Student: The target is a Nif11 domain-containing protein from Spirochaetota.

Target sequence: MNNAKDFITKIQTDSSFRISLYEYDKKNDLFDFLKESGYSFTEIELENTLNQMLTRCQYQEIGEQLETIKIWWNMLLM

Starting nanobody, numbered sequentially: QVQLVESGGGLVQAGGSLRLSCAASGSDISKAFMGWYRQAPGKQRELVAAINKAGRTKYADSVKGRFTLSRDNAKNTVYLQMNSLKPEDTAVYYCNVDYEDNYWGQGTQVTVSS

Predicted starting complex, target first:
């Protein structure tokens, strides 16, 4: 099963996958899709993983992308 | 490729208003996640306002009630209406669009004098 880091990595490396996520407006619908796609993680695990990756990031472009993902995530409804 | 052109910055007195524009080419901004960020000298860049594909907006606490983000899909342009400007709003403002990749505008200077 894929964890939160696998998900974030997929978003970063697969632009079609990332763009498809923008169709979701609710976290519950997104998590249903993610479970069907083989991901297993909680909201808290995702948030902690994003924060850890932002803290450790050495490249400006990667850090900017991670911050954009975090802002998008935090705008989703429950 | 996606190109973003920002405009509308300038010098304004405190309490004044400015309207920033970010015109996009090479993408349909109605399907993108996008926002405005700002960076003052010696500070980290911070989110000002973002809009998701559903059209919902999020604002930094420091600008809520004063700034309004809007999108004109026919012109492929987003706007940031800035009212009741304060000297602490002085910064370079950047448009950001996340579509195929993460794209940034060149920045537009906003200077608010007291």
């Amino acid at each position: 099963m894929n964890n939160a880091k696998d998900f974030i990595t997929k978003i970063q490396t697969d632009s079609s996958f990332r763009i498809s996520l923008y169709e979701y407006d609710k976290k519950n619908d997104l998590f249903d899709f993610l479970k069907e796609s083989g991901y297993s993680f909680t909201e808290i695990e995702l948030e902690n993983t994003l924060n850890q990756m932002l803290t450790r990031c050495q490249y400006q472009e990667i850090g900017e992308q991670l911050e954009t993902i975090k802002i998008w995530w935090n705008m989703l409804l429950m | 490729q996606v190109q973003l052109v920002e405009s509308g910055g300038g010098l304004v007195q405190a309490g004044g208003s400015l309207r920033l524009s970010c015109a996009a080419s090479g993408s349909d901004i109605s399907k993108a996640f996008m926002g405005w960020y700002r960076q003052a000298p010696g500070k980290q860049r911070e989110l000002v306002a973002a809009i998701n594909k559903a059209g919902r907006t999020k604002y930094a606490d420091s600008v809520k009630g004063r700034f309004t983000l809007s999108r004109d899909n026919a012109k492929n342009t987003v706007y940031l209406q800035m009212n009741s400007l304060k000297p602490e709003d002085t910064a370079v403002y950047y448009c950001n669009v996340d579509y195929e990749d993460n794209y940034w505008g060149q920045g537009t200077q906003v200077t608010v004098s007291s």

All structures and effects on binding here are computed predictions, not measurements.

Does I51W tend to improve or spoil binding?

Tutor: It tends to spoil predicted binding. In the binder's CDR2, isoleucine and tryptophan alike only graze the target's Met75, so the bulk adds no packing. Binder Arg45 also stops packing against target Glu64.

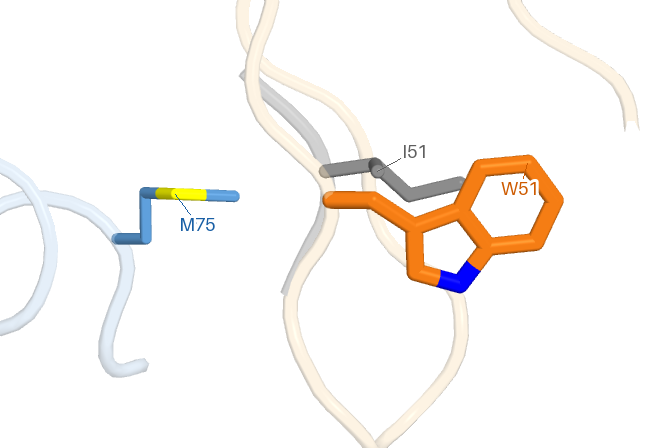
I51W beside target Met75, with the old side chain gray, the new one orange and target residues blue. Dashes in these pictures mark polar contacts in a single prediction; some don't hold up in repeat predictions, and the text doesn't count them.

Student: Is F33W likely to make the binder stickier?

Tutor: No, it is predicted to be less sticky. Phe33 in CDR1 nestles among target Tyr22, Thr68, Ile71, Trp72 and Met75. Tryptophan keeps only Tyr22, suggesting it is too large for this mostly hydrophobic patch.

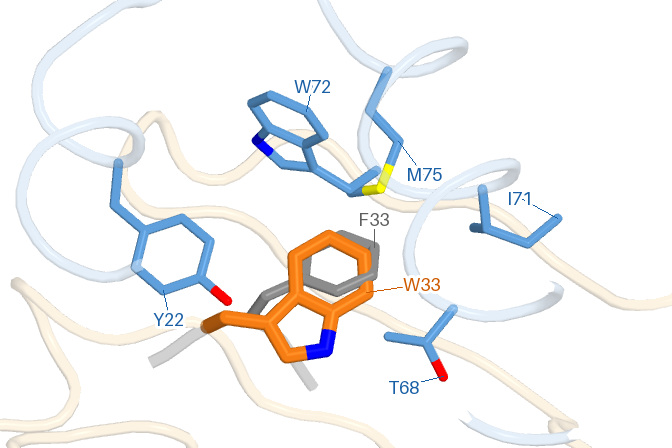
F33W with target Tyr22, Thr68, Ile71, Trp72 and Met75.

Student: How does A50F fare against the parent sequence?

Tutor: About equally in the predictions, so the parent stays. This CDR2 position keeps target Met75 and adds Trp72, but the binder sits differently, with no net benefit.

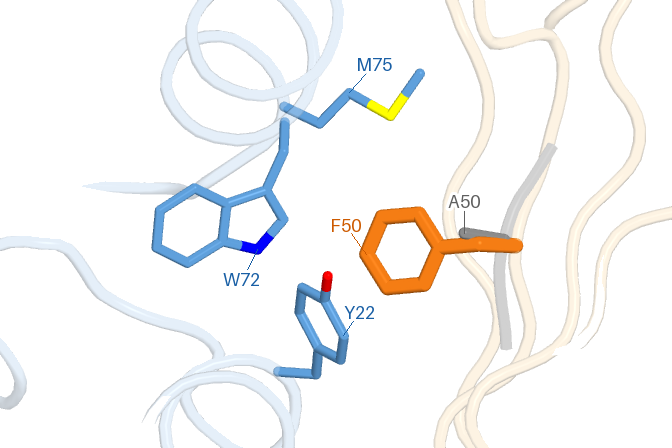
A50F near target Trp72 and Met75, with the old binder laid onto the new pose.

Student: Do I51L and D98E together improve or spoil binding?

Tutor: They are predicted to spoil it. Binder Leu51 still only brushes target Met75. In CDR3, the longer glutamate keeps the salt bridge to target Arg18 and reaches Thr68, but loses the hydrogen bond to Tyr22. Either change could be responsible.

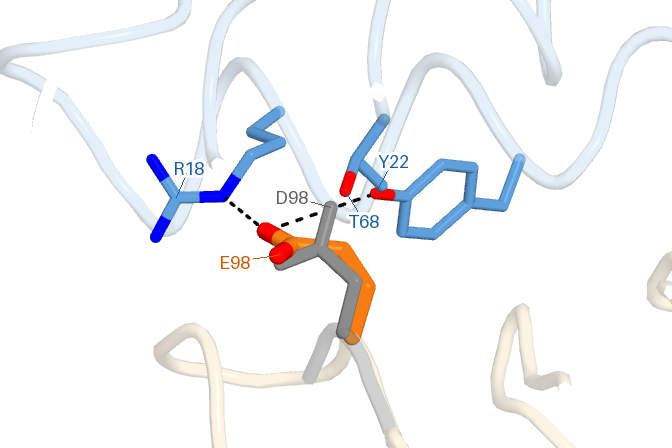
D98E with target Arg18, Tyr22 and Thr68.

Student: Is I51L with R56L likely to be stickier?

Tutor: No, weaker binding is expected. Arg56 in CDR2 forms a salt bridge with target Asp25, hydrogen-bonds to the Met75 backbone and leans on Leu77. Leucine retains only the Leu77 contact. Binder Leu51 remains peripheral, and Arg45 loses its packing against target Glu64.

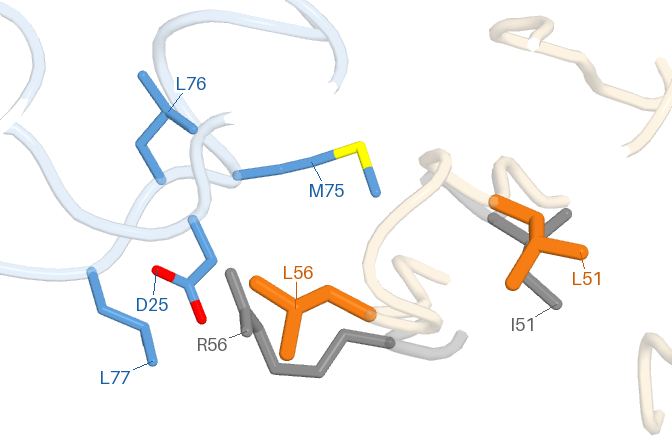
R56L and I51L with target Asp25, Met75 and Leu77.

Student: How does R56N alone fare?

Tutor: It is predicted to fare worse. Asparagine loses both polar links and scarcely reaches target Met75 and Leu77. Arginine's length and positive charge both appear useful.

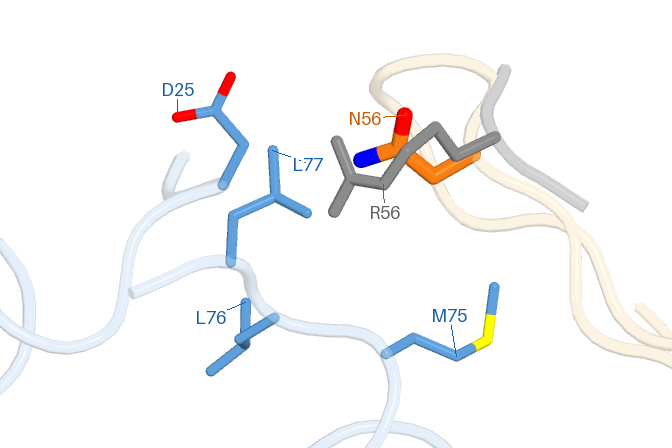
R56N with target Asp25, Met75 and Leu77.

Student: Do F33V and K53I help or hurt?

Tutor: They hurt modelled binding. The small Val33 of the binder holds only target Tyr22 and Trp72. In CDR2, Ile53 trades lysine's salt bridge with target Glu23 for a backbone hydrogen bond and meets Ile19. The binder shifts, and its Arg45 loses the salt bridge to target Glu64, so blame is hard to assign.

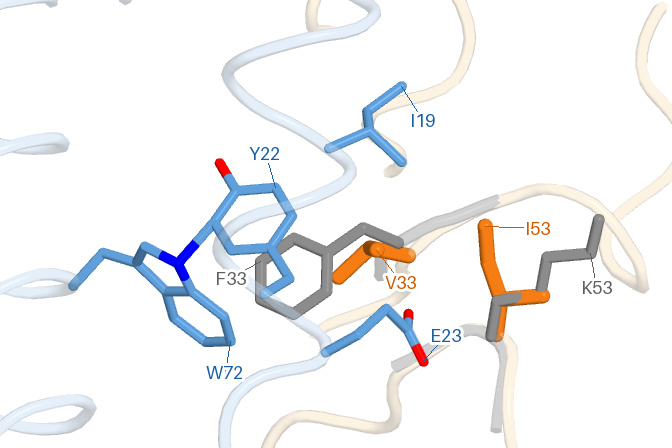
F33V and K53I with target Ile19, Tyr22, Glu23 and Trp72, the old binder overlaid on the new pose.

Student: Are A54P and N102F likely to make it stickier?

Tutor: Yes, it is predicted to be stickier, and this becomes the parent sequence. Pro54 in CDR2 touches target Asp25, as alanine does. In CDR3, Phe102 exchanges a hydrogen bond to target Thr68 for packing against Arg18, Gln65 and Thr68. The ring may bury more surface and proline may stiffen its loop, but this round cannot separate them.

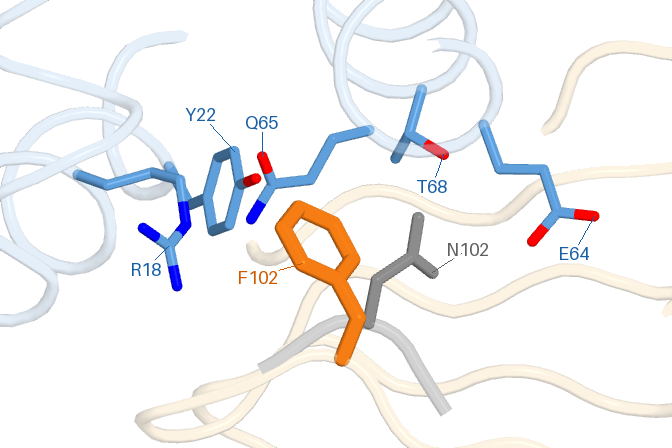
N102F with target Arg18, Gln65 and Thr68.

Student: How does D98N fare against that parent?

Tutor: Far better in the predictions, and it is carried forward. Binder Asn98 gives up aspartate's salt bridge to target Arg18 and hydrogen bond to Tyr22, and bonds to Thr68 instead. Binder Tyr37 and Arg45 gain packing against target Thr68 and Glu64 respectively, while the backbone of binder Tyr99 bonds to target Arg18. A neutral amide, able to donate a hydrogen bond, may suit this spot better than a charge.

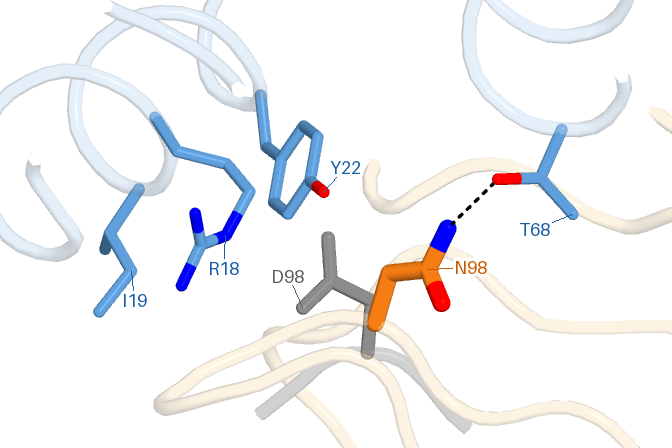
D98N with target Arg18, Tyr22 and Thr68.

Student: Does F33Y tend to improve or spoil binding?

Tutor: It tends to spoil computed binding. Tyrosine hydrogen-bonds to the target's Trp72 backbone and touches Thr68, but leaves Ile71, and binder Asn98 loses its bond to target Thr68. Accommodating the hydroxyl seems to cost more than it returns.

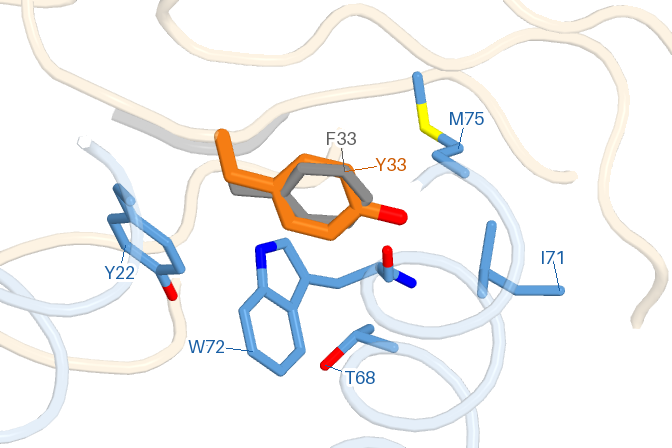
F33Y with target Thr68, Ile71 and Trp72.

Student: Is P54I likely to make it stickier?

Tutor: No, predicted binding is about unchanged, so proline stays. Both residues rest against target Asp25, suggesting that proline's rigidity is not essential.

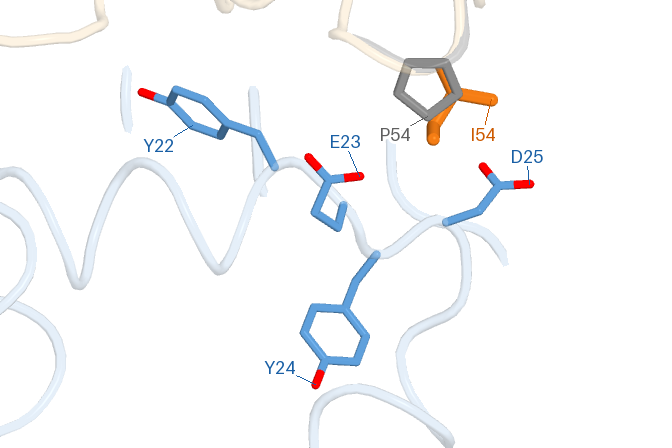
P54I with target Glu23, Tyr24 and Asp25.

Student: How does K58F with Y99W fare?

Tutor: Far worse, by prediction. Phe58 in CDR2 keeps target Met75 and adds Ile71. In CDR3, Trp99 spreads across target Ile11, Arg18, Tyr22, Thr68, Ile69 and Trp72 but loses the backbone bond to Arg18. Binder Phe33 parts from target Ile71, and binder Asn98 loses its hydrogen bond. The new rings may displace more useful interactions.

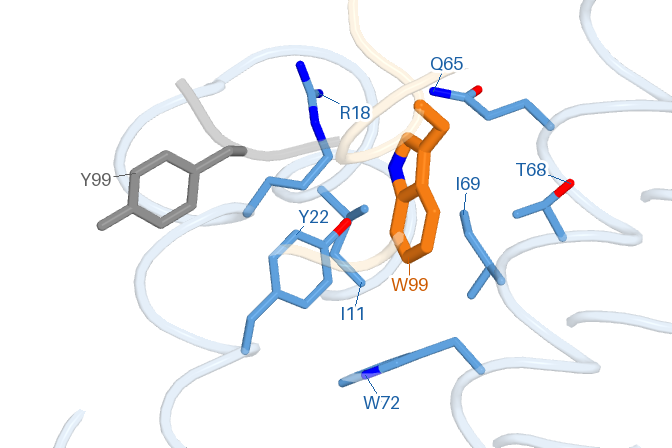
Y99W with target Arg18, Tyr22, Thr68 and Trp72, the old binder overlaid on the new pose.

Student: Does F102M improve or spoil binding?

Tutor: It is expected to spoil it. In the current parent, Phe102 lies against target Ile11, Gln12, Arg18, Gln65 and Ile69. Methionine reaches only Glu64 and Gln65, and binder Asn98 again loses its hydrogen bond. A broad ring apparently fills this site better than a flexible chain.

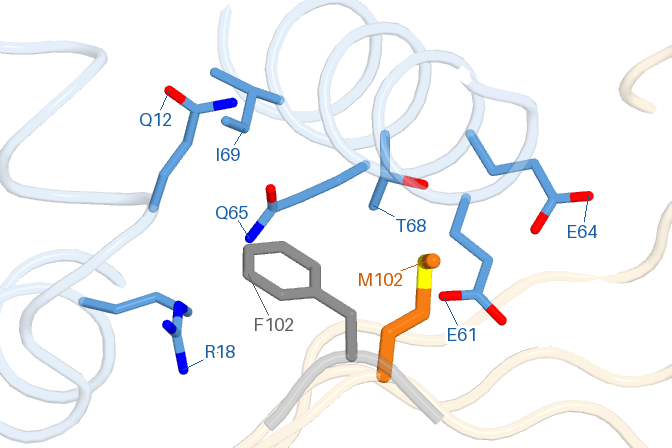
F102M with target Gln12, Arg18, Glu64, Gln65 and Ile69.

Student: Is F33H likely to make it stickier?

Tutor: No, modelled binding is much the same, and phenylalanine stays. Histidine loses target Met75 but keeps Tyr22, Ile71 and Trp72, so a compact aromatic ring seems sufficient.

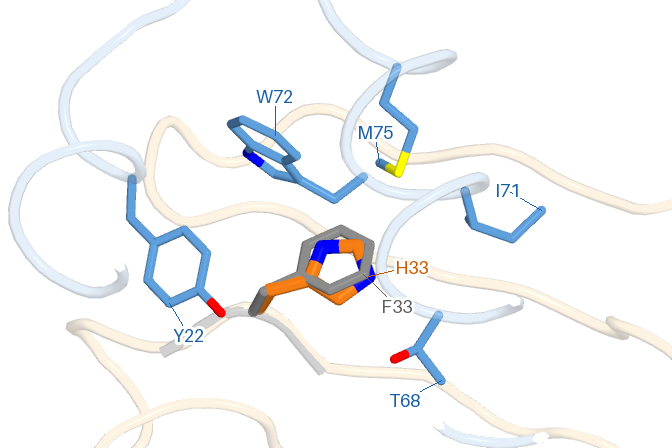
F33H with target Tyr22, Ile71, Trp72 and Met75.

Student: How does K58R with N96D fare?

Tutor: It is predicted to fare far worse. Binder Arg58 still meets target Met75, and position 96 in CDR3 still just skims Thr68, so the direct contacts explain little. Nearby, binder Asn98 loses its bond to target Thr68, and binder Phe102 leaves target Ile69. The added negative charge might unsettle CDR3, though neither change is tested alone.

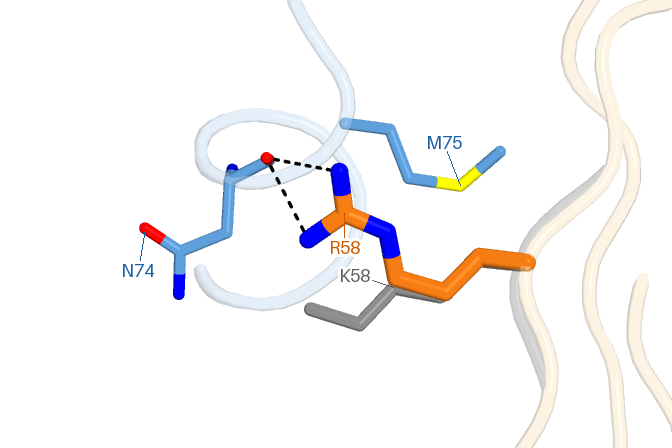
K58R with target Asn74 and Met75.

Student: Do I51T and N98I improve or spoil binding?

Tutor: They spoil predicted binding badly. Binder Thr51 stays at the margin, while Ile98, whose side chain cannot hydrogen-bond, moves from target Thr68 to Trp72. The binder shifts, and its Phe33 loses target Ile71 and Trp72. The missing amide is a plausible cause, but I51T may contribute.

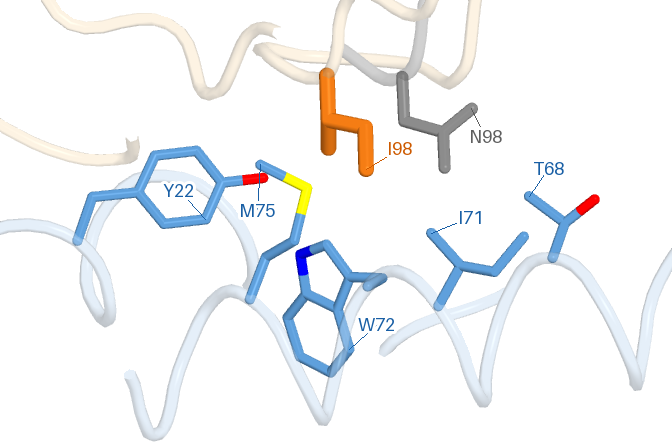
N98I with target Thr68, Ile71 and Trp72.

Student: Is F33I likely to make it stickier?

Tutor: No, it is predicted to be far less sticky. Isoleucine keeps target Tyr22 and Trp72 but loses Ile71 and Met75. Hydrophobicity alone seems no substitute for a flat ring's shape and reach.

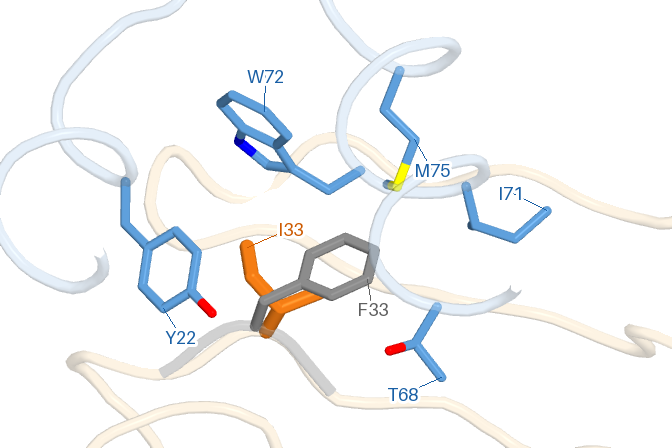
F33I with target Tyr22, Ile71, Trp72 and Met75.

Student: Which design is best overall?

Tutor: The one carrying A54P, D98N and N102F, which is predicted to bind far better than the start, with a confidently modelled interface.

Its sequence: QVQLVESGGGLVQAGGSLRLSCAASGSDISKAFMGWYRQAPGKQRELVAAINKPGRTKYADSVKGRFTLSRDNAKNTVYLQMNSLKPEDTAVYYCNVNYEDFYWGQGTQVTVSS

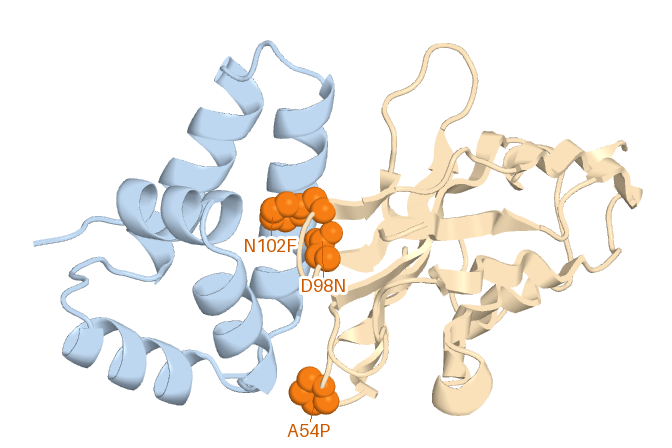
The final complex, with the target pale blue, the binder pale orange and the side chains from A54P, D98N and N102F as orange spheres.

Student: What does this target want from a binder?

Tutor: The predictions favor a compact aromatic ring at binder position 33, against target Tyr22, Ile71 and Trp72. Every replacement there that loses Ile71 belongs to a poorer design. In CDR3, they favor a neutral Asn98 bonded to target Thr68, Phe102 lying against the target's helices, and backbone bonds from positions 99 and 100 to target Arg18.

Around that core, the favored design pairs binder Arg56, Lys53 and Arg45 with target Asp25, Glu23 and Glu64 respectively, with the clearest evidence for Arg56. Position 54 accepts proline or isoleucine.

The predictions discourage larger rings or branched aliphatic residues at 33, tryptophan at 51, shorter uncharged residues at 56 and acids at 98. Extra contacts seem to be no bargain when they disturb Phe33 or Asn98.